Substitutions in a nanobody designed against a bacterial nuclear transport factor 2 family protein

Target sequence: MPQHNPREASQQLLDWNRRHLTAHGPLDEAAIAEVFASQFTVKANGRLHPANHRNYLEFLENFRRDIRQIDYDIHETVAEGDNAVLAITAHVTRLNADVDRFEAMLMLSFDQEGLVTLWHEVYVRS

Starting nanobody sequence: QVQLQESGGGLVQAGGSLRLSCAASGSLDEFDIVGWYRQAPGKQREFVAISRGGSTDYAGSVKGRFTISRDNAKNTVYLQMNSLEPEDTAVYYCNVMTISDNYWGQGTQVTVSA

Computed backbone of the complex, before any changes:
């Protein structure tokens, strides 16, 4: 099978986040299935979470409750095989207009259909 | 497995205040989202307050009257309820969650008399 393009898939995932991770954005299991495998793993600052479309939806509904907008600055992307690592700054604008800034290293792994199987982030608020 | 135990409920007159506590049997540092929900008789459980990532959000009916907070050193979530109204009468539930874990307390009754 042709090699998957993890650089492009990573940018598509960040675009998915911009569309769906806002308080008023559409979100359902079908939207999650567009970019995430049926079973995947989230690792965040050293904590591992097995995930599927349903439990991820339940989590994201609470996570996004006060998000008006997310913007990303991608500083570097390093890709190998089915993996990409992104060095990013995220700006999360809240409904009250506060802006939270995060510096992150985000590793993504993809299956043969280009769906996310691993979301591994290490981040700090800055 | 984390156990959550609410306390601080009771009977209070309208205009009064209560502070609810939710003691966790494990570390609250492990949870991304903590919150309070309530359920009046014959109604669905509804959102009250949530705390995540240094931000908070409230249902419109309680905003300005209720304050969620947490103390990770004590593994406890709080809900300060001021200017209570009879419409606030409900069983109040504590909730903590990650992507993979979602735990609820047993609830504490709050009754606000006219």
């Amino acid at each position: 099978m042709p090699q998957h393009n993890p650089r492009e898939a990573s940018q598509q995932l960040l675009d998915w986040n911009r569309r769906h991770l806002t308080a008023h954005g559409p979100l359902d299991e079908a939207a999650i299935a567009e970019v995430f495998a049926s079973q995947f793993t989230v690792k965040a600052n050293g904590r591992l979470h097995p995930a599927n479309h349903r439990n991820y939806l339940e989590f994201l509904e609470n996570f996004r409750r006060d998000i008006r907008q997310i913007d990303y600055d991608i500083h570097e992307t390093v890709a190998e095989g089915d993996n990409a690592v992104l060095a990013i700054t995220a700006h999360v604008t809240r409904l009250n207009a506060d802006v939270d800034r995060f510096e992150a290293m985000l590793m993504l792994s993809f299956d043969q259909e280009g769906l996310v199987t691993l979301w591994h982030e290490v981040y700090v608020r800055s | 497995q984390v156990q959550l135990q609410e306390s601080g409920g009771g009977l209070v007159q309208a205009g009064g205040s209560l502070r609810l506590s939710c003691a966790a049997s494990g570390s609250l540092d492990e949870f991304d989202i903590v919150g309070w929900y309530r359920q009046a008789p014959g109604k669905q459980r509804e959102f009250v307050a949530i705390s995540r990532g240094g931000s908070t959000d409230y249902a419109g009916s309680v905003k300005g009257r209720f304050t969620i907070s947490r103390d990770n050193a004590k593994n406890t979530v709080y809900l300060q309820m001021n200017s209570l109204e009879p419409e606030d009468t409900a069983v109040y539930y504590c909730n903590v969650m990650t992507i993979s874990d979602n735990y609820w307390g047993q609830g504490t009754q709050v009754t606000v008399s006219a």

The site on the target spans a helical stretch from Asn55 to Arg65, the loop residue Asp66, and nearby strands carrying Val42, Arg47, His49, Pro50, Arg94 and Arg125. The nanobody meets it with all three CDRs and with its framework residues Tyr37 and Phe47. Numbering is sequential along each chain and follows no antibody scheme. All structures and binding effects here are computed, not measured. Each mutant is compared with the parent sequence, meaning the best design so far.

1. The I99E mutant looks like a large step backward in predicted binding. Ile99, in CDR3 of the binder, rests against the target's Val42, His49, Tyr56 and Phe59. With glutamate there, no reliable bound arrangement emerges, probably because a carboxylate is costly to bury among these largely nonpolar side chains. Ile99 stays.

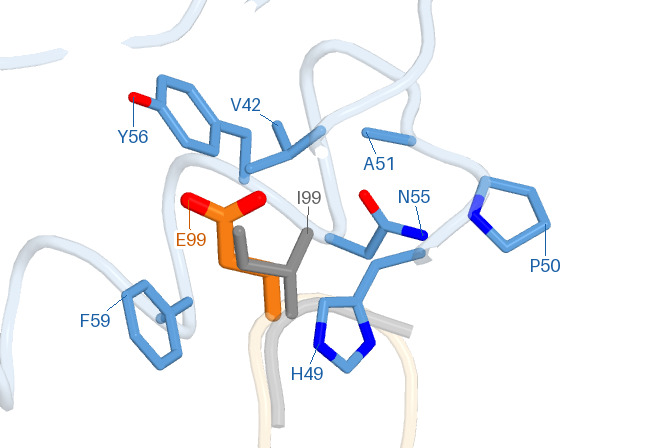
I99E laid onto the parent's pose, with the old side chain in gray, the new one in orange, and target residues including Val42, His49, Tyr56 and Phe59 in blue. In every panel, a dashed line is a polar contact in that particular model; the text counts only contacts that most of the models share.

2. What S55R produces is much tighter predicted binding. Ser55, in CDR2, hydrogen-bonds to the target's Asp66. Arginine forms salt bridges with the target's Asp66, Asp98 and Asp100 and lies against its Arg94. Reaching this acidic cluster apparently outweighs the nearby positive charges of target Arg94 and Arg125. Elsewhere, binder Met97 gains contact with target Glu58, and binder Arg52 stops packing against Asp66. This mutant becomes the parent sequence.

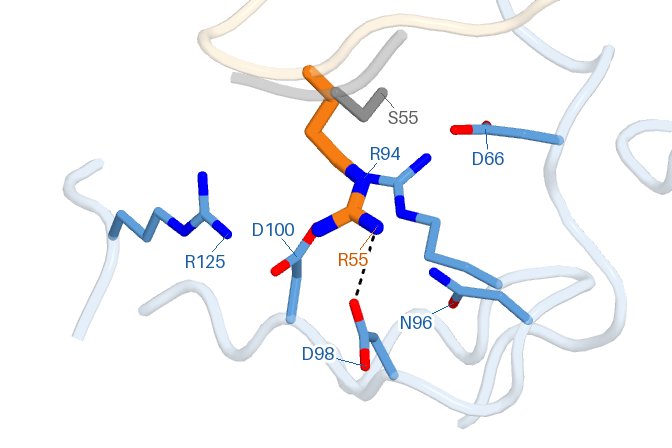
S55R with target Asp66, Arg94, Asp98, Asp100 and Arg125.

3. Introduced into this binder, F31Y has essentially no effect on predicted binding. Phe31, in CDR1, only grazes the target's Arg47, and tyrosine does the same, so the added hydroxyl seems to find nothing useful to do. Phe31 is kept.

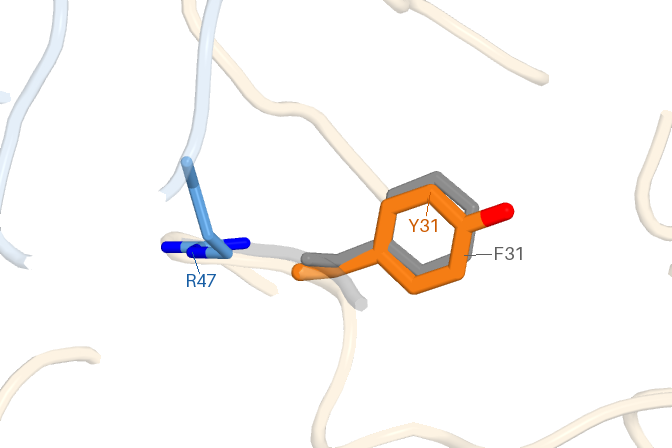
F31Y beside target Arg47.

4. The M97F mutant is predicted to bind far less strongly than the parent sequence. Met97, in CDR3, lies against Glu58 and Phe59 of the target helix. Phenylalanine keeps Phe59 but trades Glu58 for Asn62. Binder Ile50 loses its contact with Asn62, while the backbone of binder Asp29 gains a hydrogen bond to target Arg47. A rigid ring may fit the helix less well than flexible methionine, which is retained.

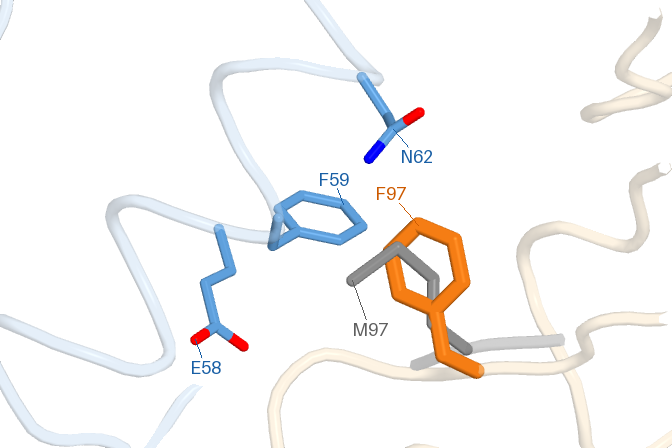
M97F with target Glu58, Phe59 and Asn62.

5. N102D is likely a major setback for modelled binding. Asn102, in CDR3, hydrogen-bonds to the target's Glu58. Aspartate makes no lasting contact with the target, and binder Met97 loses touch with Glu58 too. The substitution replaces an amide that can donate a hydrogen bond with a negative charge, which Glu58 plausibly repels. Asn102 stays.

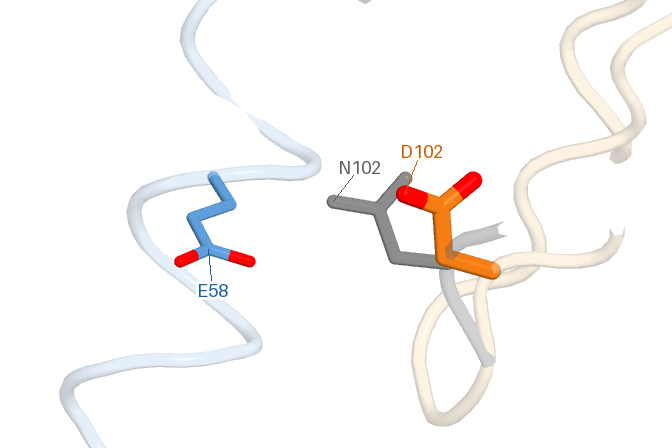
N102D beside target Glu58.

6. Versus the parent sequence, R55K is predicted to bind far worse. Lysine keeps the salt bridge to the target's Asp98 and remains near its Arg125, but gives up Asp66, Asp100 and the packing against Arg94. Binder Ile50 also loses contact with target Asn62. Positive charge alone appears insufficient: arginine's broad, flat guanidinium can engage several carboxylates in a way that lysine's compact amine does not. Arg55 is retained.

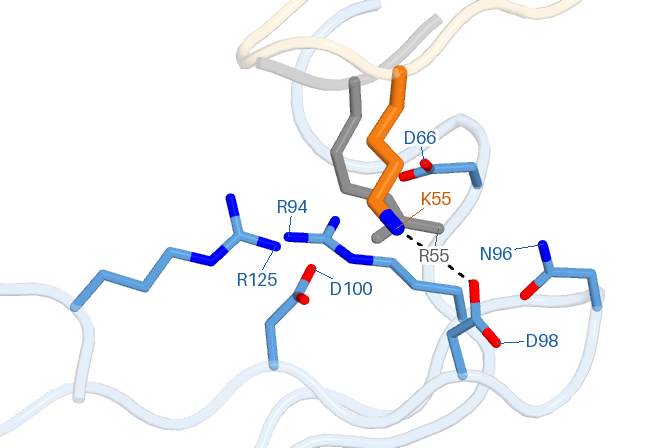
R55K with target Asp66, Arg94, Asp98, Asp100 and Arg125.

7. The R55N mutant looks like a step backward in computed binding. The shorter, neutral asparagine replaces arginine's salt bridges with a hydrogen bond to the target's Asp100, and binder Ile50 again loses target Asn62. The missing salt bridges probably account for the decline, though the contacts do not explain why it is milder than with lysine. Arg55 stays.

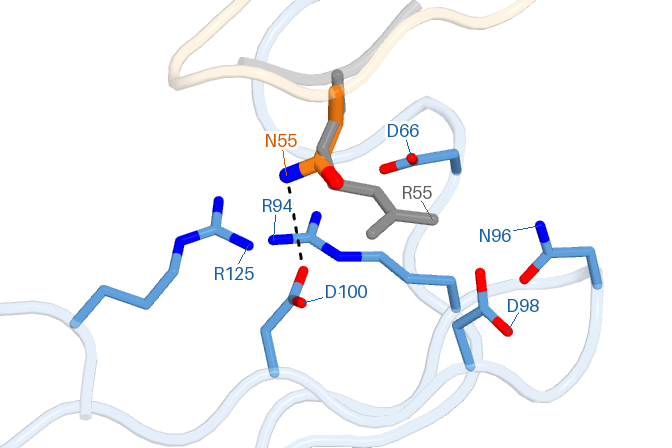
R55N with target Asp66, Arg94, Asp98 and Asp100.

8. I99L produces much weaker predicted binding. Leucine keeps isoleucine's contacts with the target's Val42, His49, Tyr56 and Phe59 and adds Ala51, while binder Ile50 loses target Asn62. These changes hardly explain so large a drop. One possibility is that isoleucine, which branches closer to the backbone, fits this surface or supports the CDR3 loop better. Ile99 is kept.

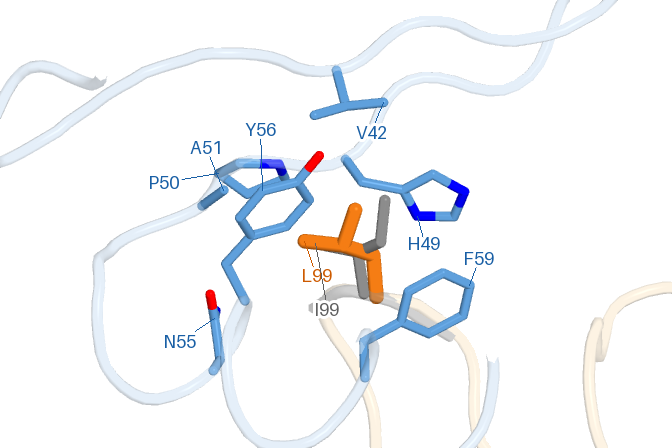
I99L with target Val42, His49, Ala51, Tyr56 and Phe59.

9. When introduced into this binder, I50Q improves predicted binding. Ile50, in CDR2, presses against the target's Asn62 and Arg65, both polar residues. Glutamine instead hydrogen-bonds to the backbone of Asn62 and to Arg65. Its amide can both donate and accept, which likely suits this part of the helix better than a hydrocarbon side chain. The mutant, carrying S55R+I50Q, becomes the parent sequence.

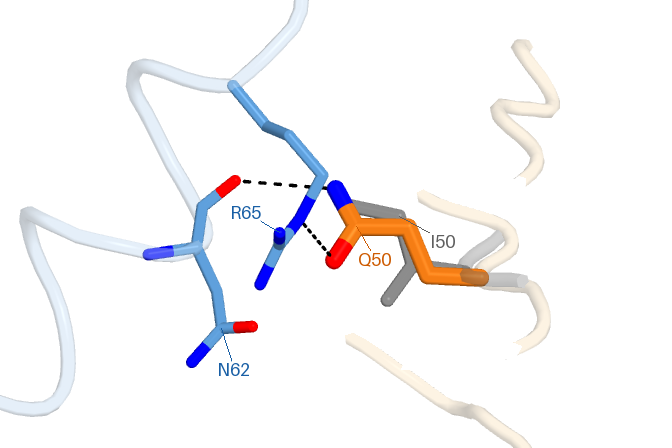
I50Q with target Asn62 and Arg65.

10. The R55S mutant, which restores the starting residue, is computed to bind far less strongly than the parent sequence. Serine only brushes the target's Asp66, Arg94 and Asp100, and the salt bridges are gone. Binder Ile33, Asp57 and Met97 pick up contacts with target Phe63, Asp66 and Phe59, respectively, but these apparently do not compensate. Arg55 still matters with Gln50 in place, and it stays.

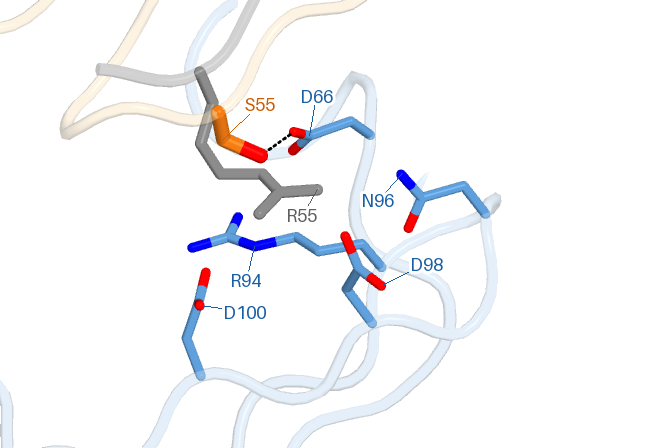
R55S with target Asp66, Arg94, Asp98 and Asp100.

11. R52N is likely a wash for predicted binding. Arg52, in CDR2, lies against the target's Phe63, hydrogen-bonds to its backbone and forms a salt bridge with Asp66, but also sits near the like charge of target Arg94. Asparagine makes only glancing contact with Phe63, while binder Ile33 and Met97 gain contacts with target Phe63 and Phe59, respectively. Relief of repulsion and the new packing may offset what is lost. Arg52 remains in the parent sequence.

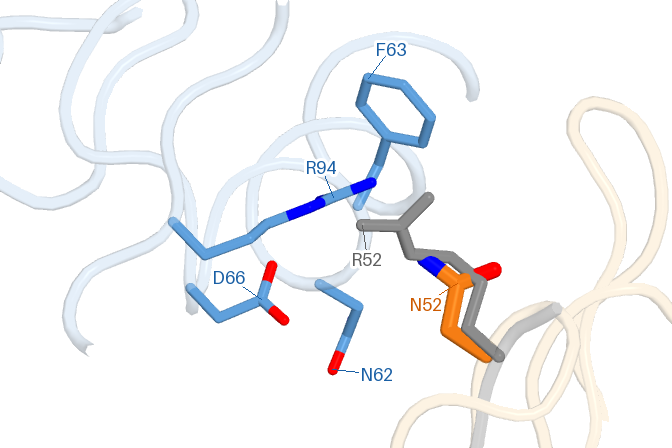
R52N with target Asn62, Phe63, Asp66 and Arg94.

12. Against the parent sequence, S100I is expected to bind far worse. Ser100, in CDR3, hydrogen-bonds to the target's His49 and nestles against both His49 and Pro50. Isoleucine keeps only the Pro50 contact, although neighboring binder Ile99 now reaches target Asn55. Losing the hydroxyl is a likely cause, and the extra bulk may contribute. Ser100 is retained.

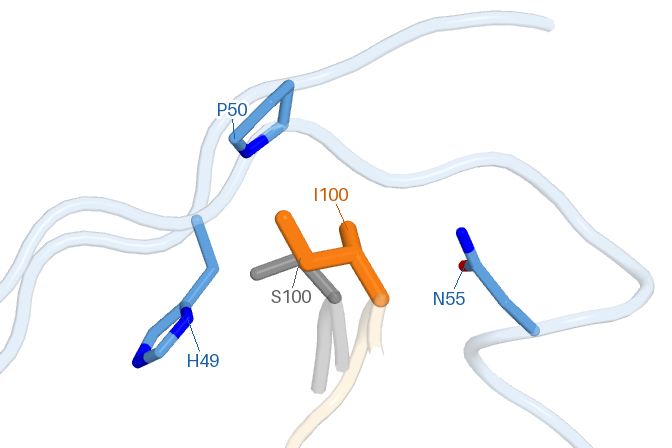
S100I with target His49, Pro50 and Asn55.

13. The M97Y mutant looks like a large step backward in the predictions. In the current parent, Met97 rests against the target's Asn62. With tyrosine, the complex cannot be modelled with confidence, so there are no new contacts to interpret. Together with M97F, this suggests that an aromatic ring is poorly accommodated here. Met97 stays.

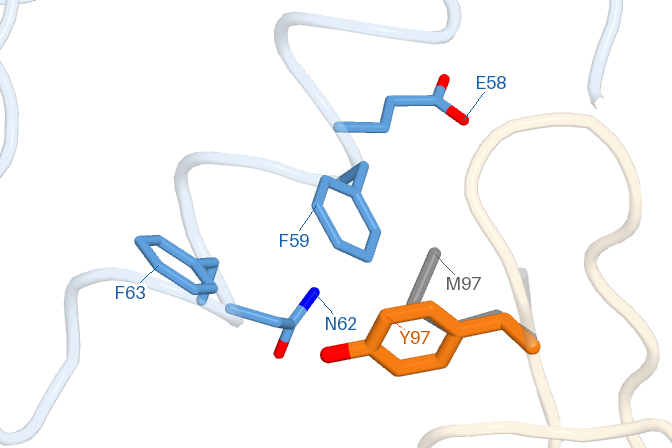
M97Y with target Glu58, Phe59, Asn62 and Phe63.

14. I99L, now made alongside Gln50, again produces much weaker predicted binding. This time both isoleucine and leucine touch the target's Val42, His49, Ala51, Tyr56 and Phe59, and the only contact lost is between binder Asp57 and target Arg65. The contacts leave the size of the loss unexplained, but its recurrence suggests that shape matters here as well as hydrophobicity. Ile99 is kept.

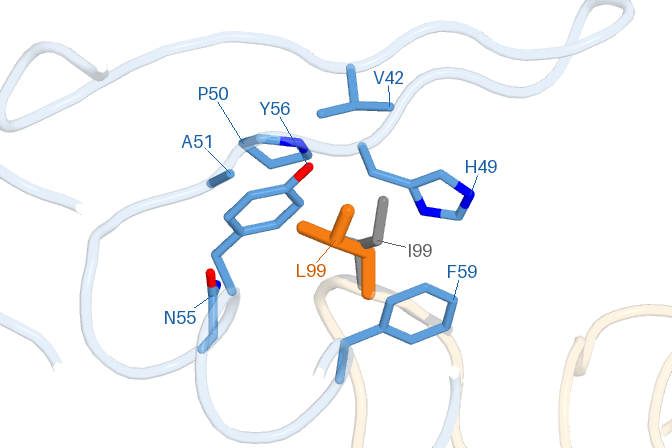
I99L in the Gln50 background, with target Val42, His49, Ala51, Tyr56 and Phe59.

15. Introduced into this binder, R52I improves predicted binding. Isoleucine keeps the packing against the target's Phe63 while giving up the backbone hydrogen bond, the Asp66 salt bridge and the proximity to target Arg94. Binder Gln50 now packs against target Asn62, and binder Asp57 against Asp66 despite their like charges. Asparagine also removed the positive charge, with no net gain, so the advantage probably comes from holding a nonpolar contact with Phe63 while shedding that charge. The parent sequence now carries S55R+I50Q+R52I.

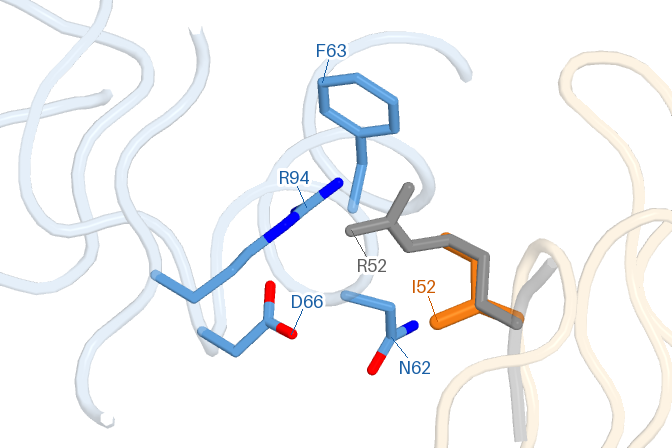
R52I with target Asn62, Phe63, Asp66 and Arg94.

16. The R55E mutant is predicted to bind less strongly than the parent sequence. Glutamate forms a salt bridge with the target's Arg125, but faces the like charges of Asp66 and Asp100 in place of arginine's favorable pairings. Binder Gln50, Met97 and Ser100 also lose packing against target Asn62, Glu58 and Pro50, respectively. The new salt bridge may soften the cost of reversing the charge, but it does not cover it. Arg55 stays.

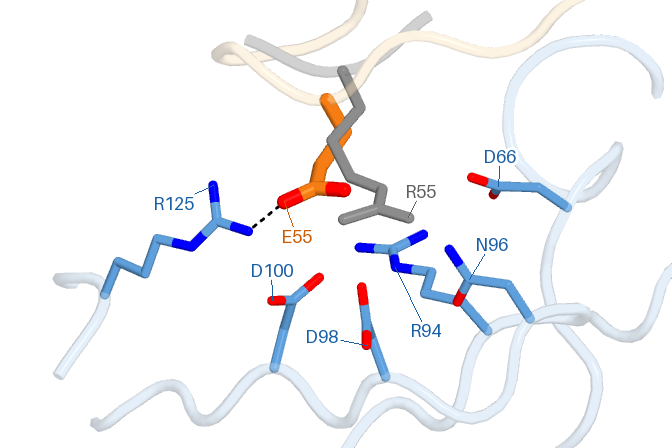
R55E with target Asp66, Arg94, Asp98, Asp100 and Arg125.

17. E30D is likely a wash for modelled binding. Glu30, in CDR1, hydrogen-bonds to the target's Arg47 through its own backbone, and aspartate does the same. A backbone contact would be expected to tolerate a shorter side chain. Glu30 is kept.

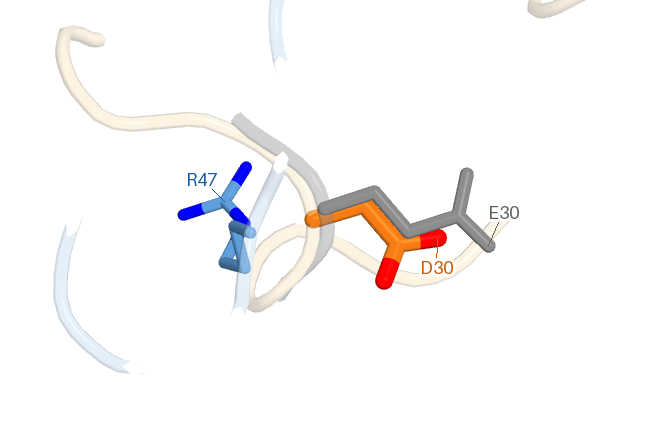
E30D beside target Arg47.

The best design overall is S55R+I50Q+R52I, with all of its substitutions in CDR2. It is predicted to bind far better than the starting nanobody, and its interface is modelled with confidence.

Final nanobody sequence: QVQLQESGGGLVQAGGSLRLSCAASGSLDEFDIVGWYRQAPGKQREFVAQSIGGRTDYAGSVKGRFTISRDNAKNTVYLQMNSLEPEDTAVYYCNVMTISDNYWGQGTQVTVSA

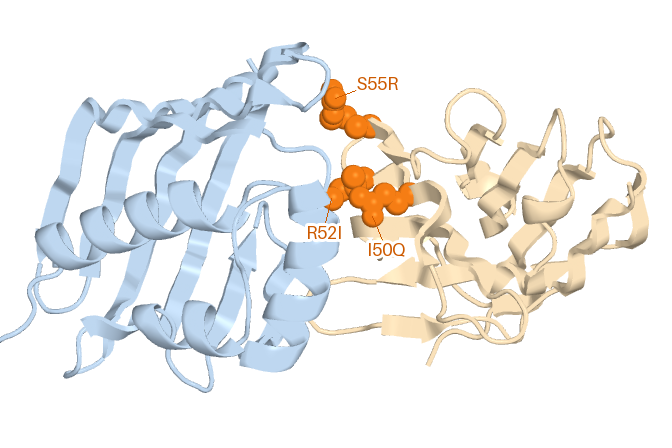
The whole final complex, with the target in pale blue, the binder in pale orange and the side chains that differ from the start as orange spheres.

The predictions favor a binder that matches each part of this site separately. The target's acidic cluster of Asp66, Asp98 and Asp100 calls for arginine at binder position 55, where lysine, asparagine, serine and glutamate all fall short. Target Asn62 and Arg65 suit hydrogen-bonding partners, supplied by binder Gln50 and the unvaried Tyr37. Target Phe63 is best met by a nonpolar side chain such as isoleucine at position 52, where a salt bridge is dispensable.

In CDR3, the predictions favor isoleucine at 99 against the target's Val42, His49, Ala51, Tyr56 and Phe59, flexible methionine at 97 along the helix, and a small hydroxyl at 100 for target His49. They disfavor glutamate or even leucine at 99, aromatic rings at 97, isoleucine at 100, and a negative charge in place of Asn102 near target Glu58. Binder positions 30 and 31, beside target Arg47, accept the conservative substitutions tried with little change in predicted binding.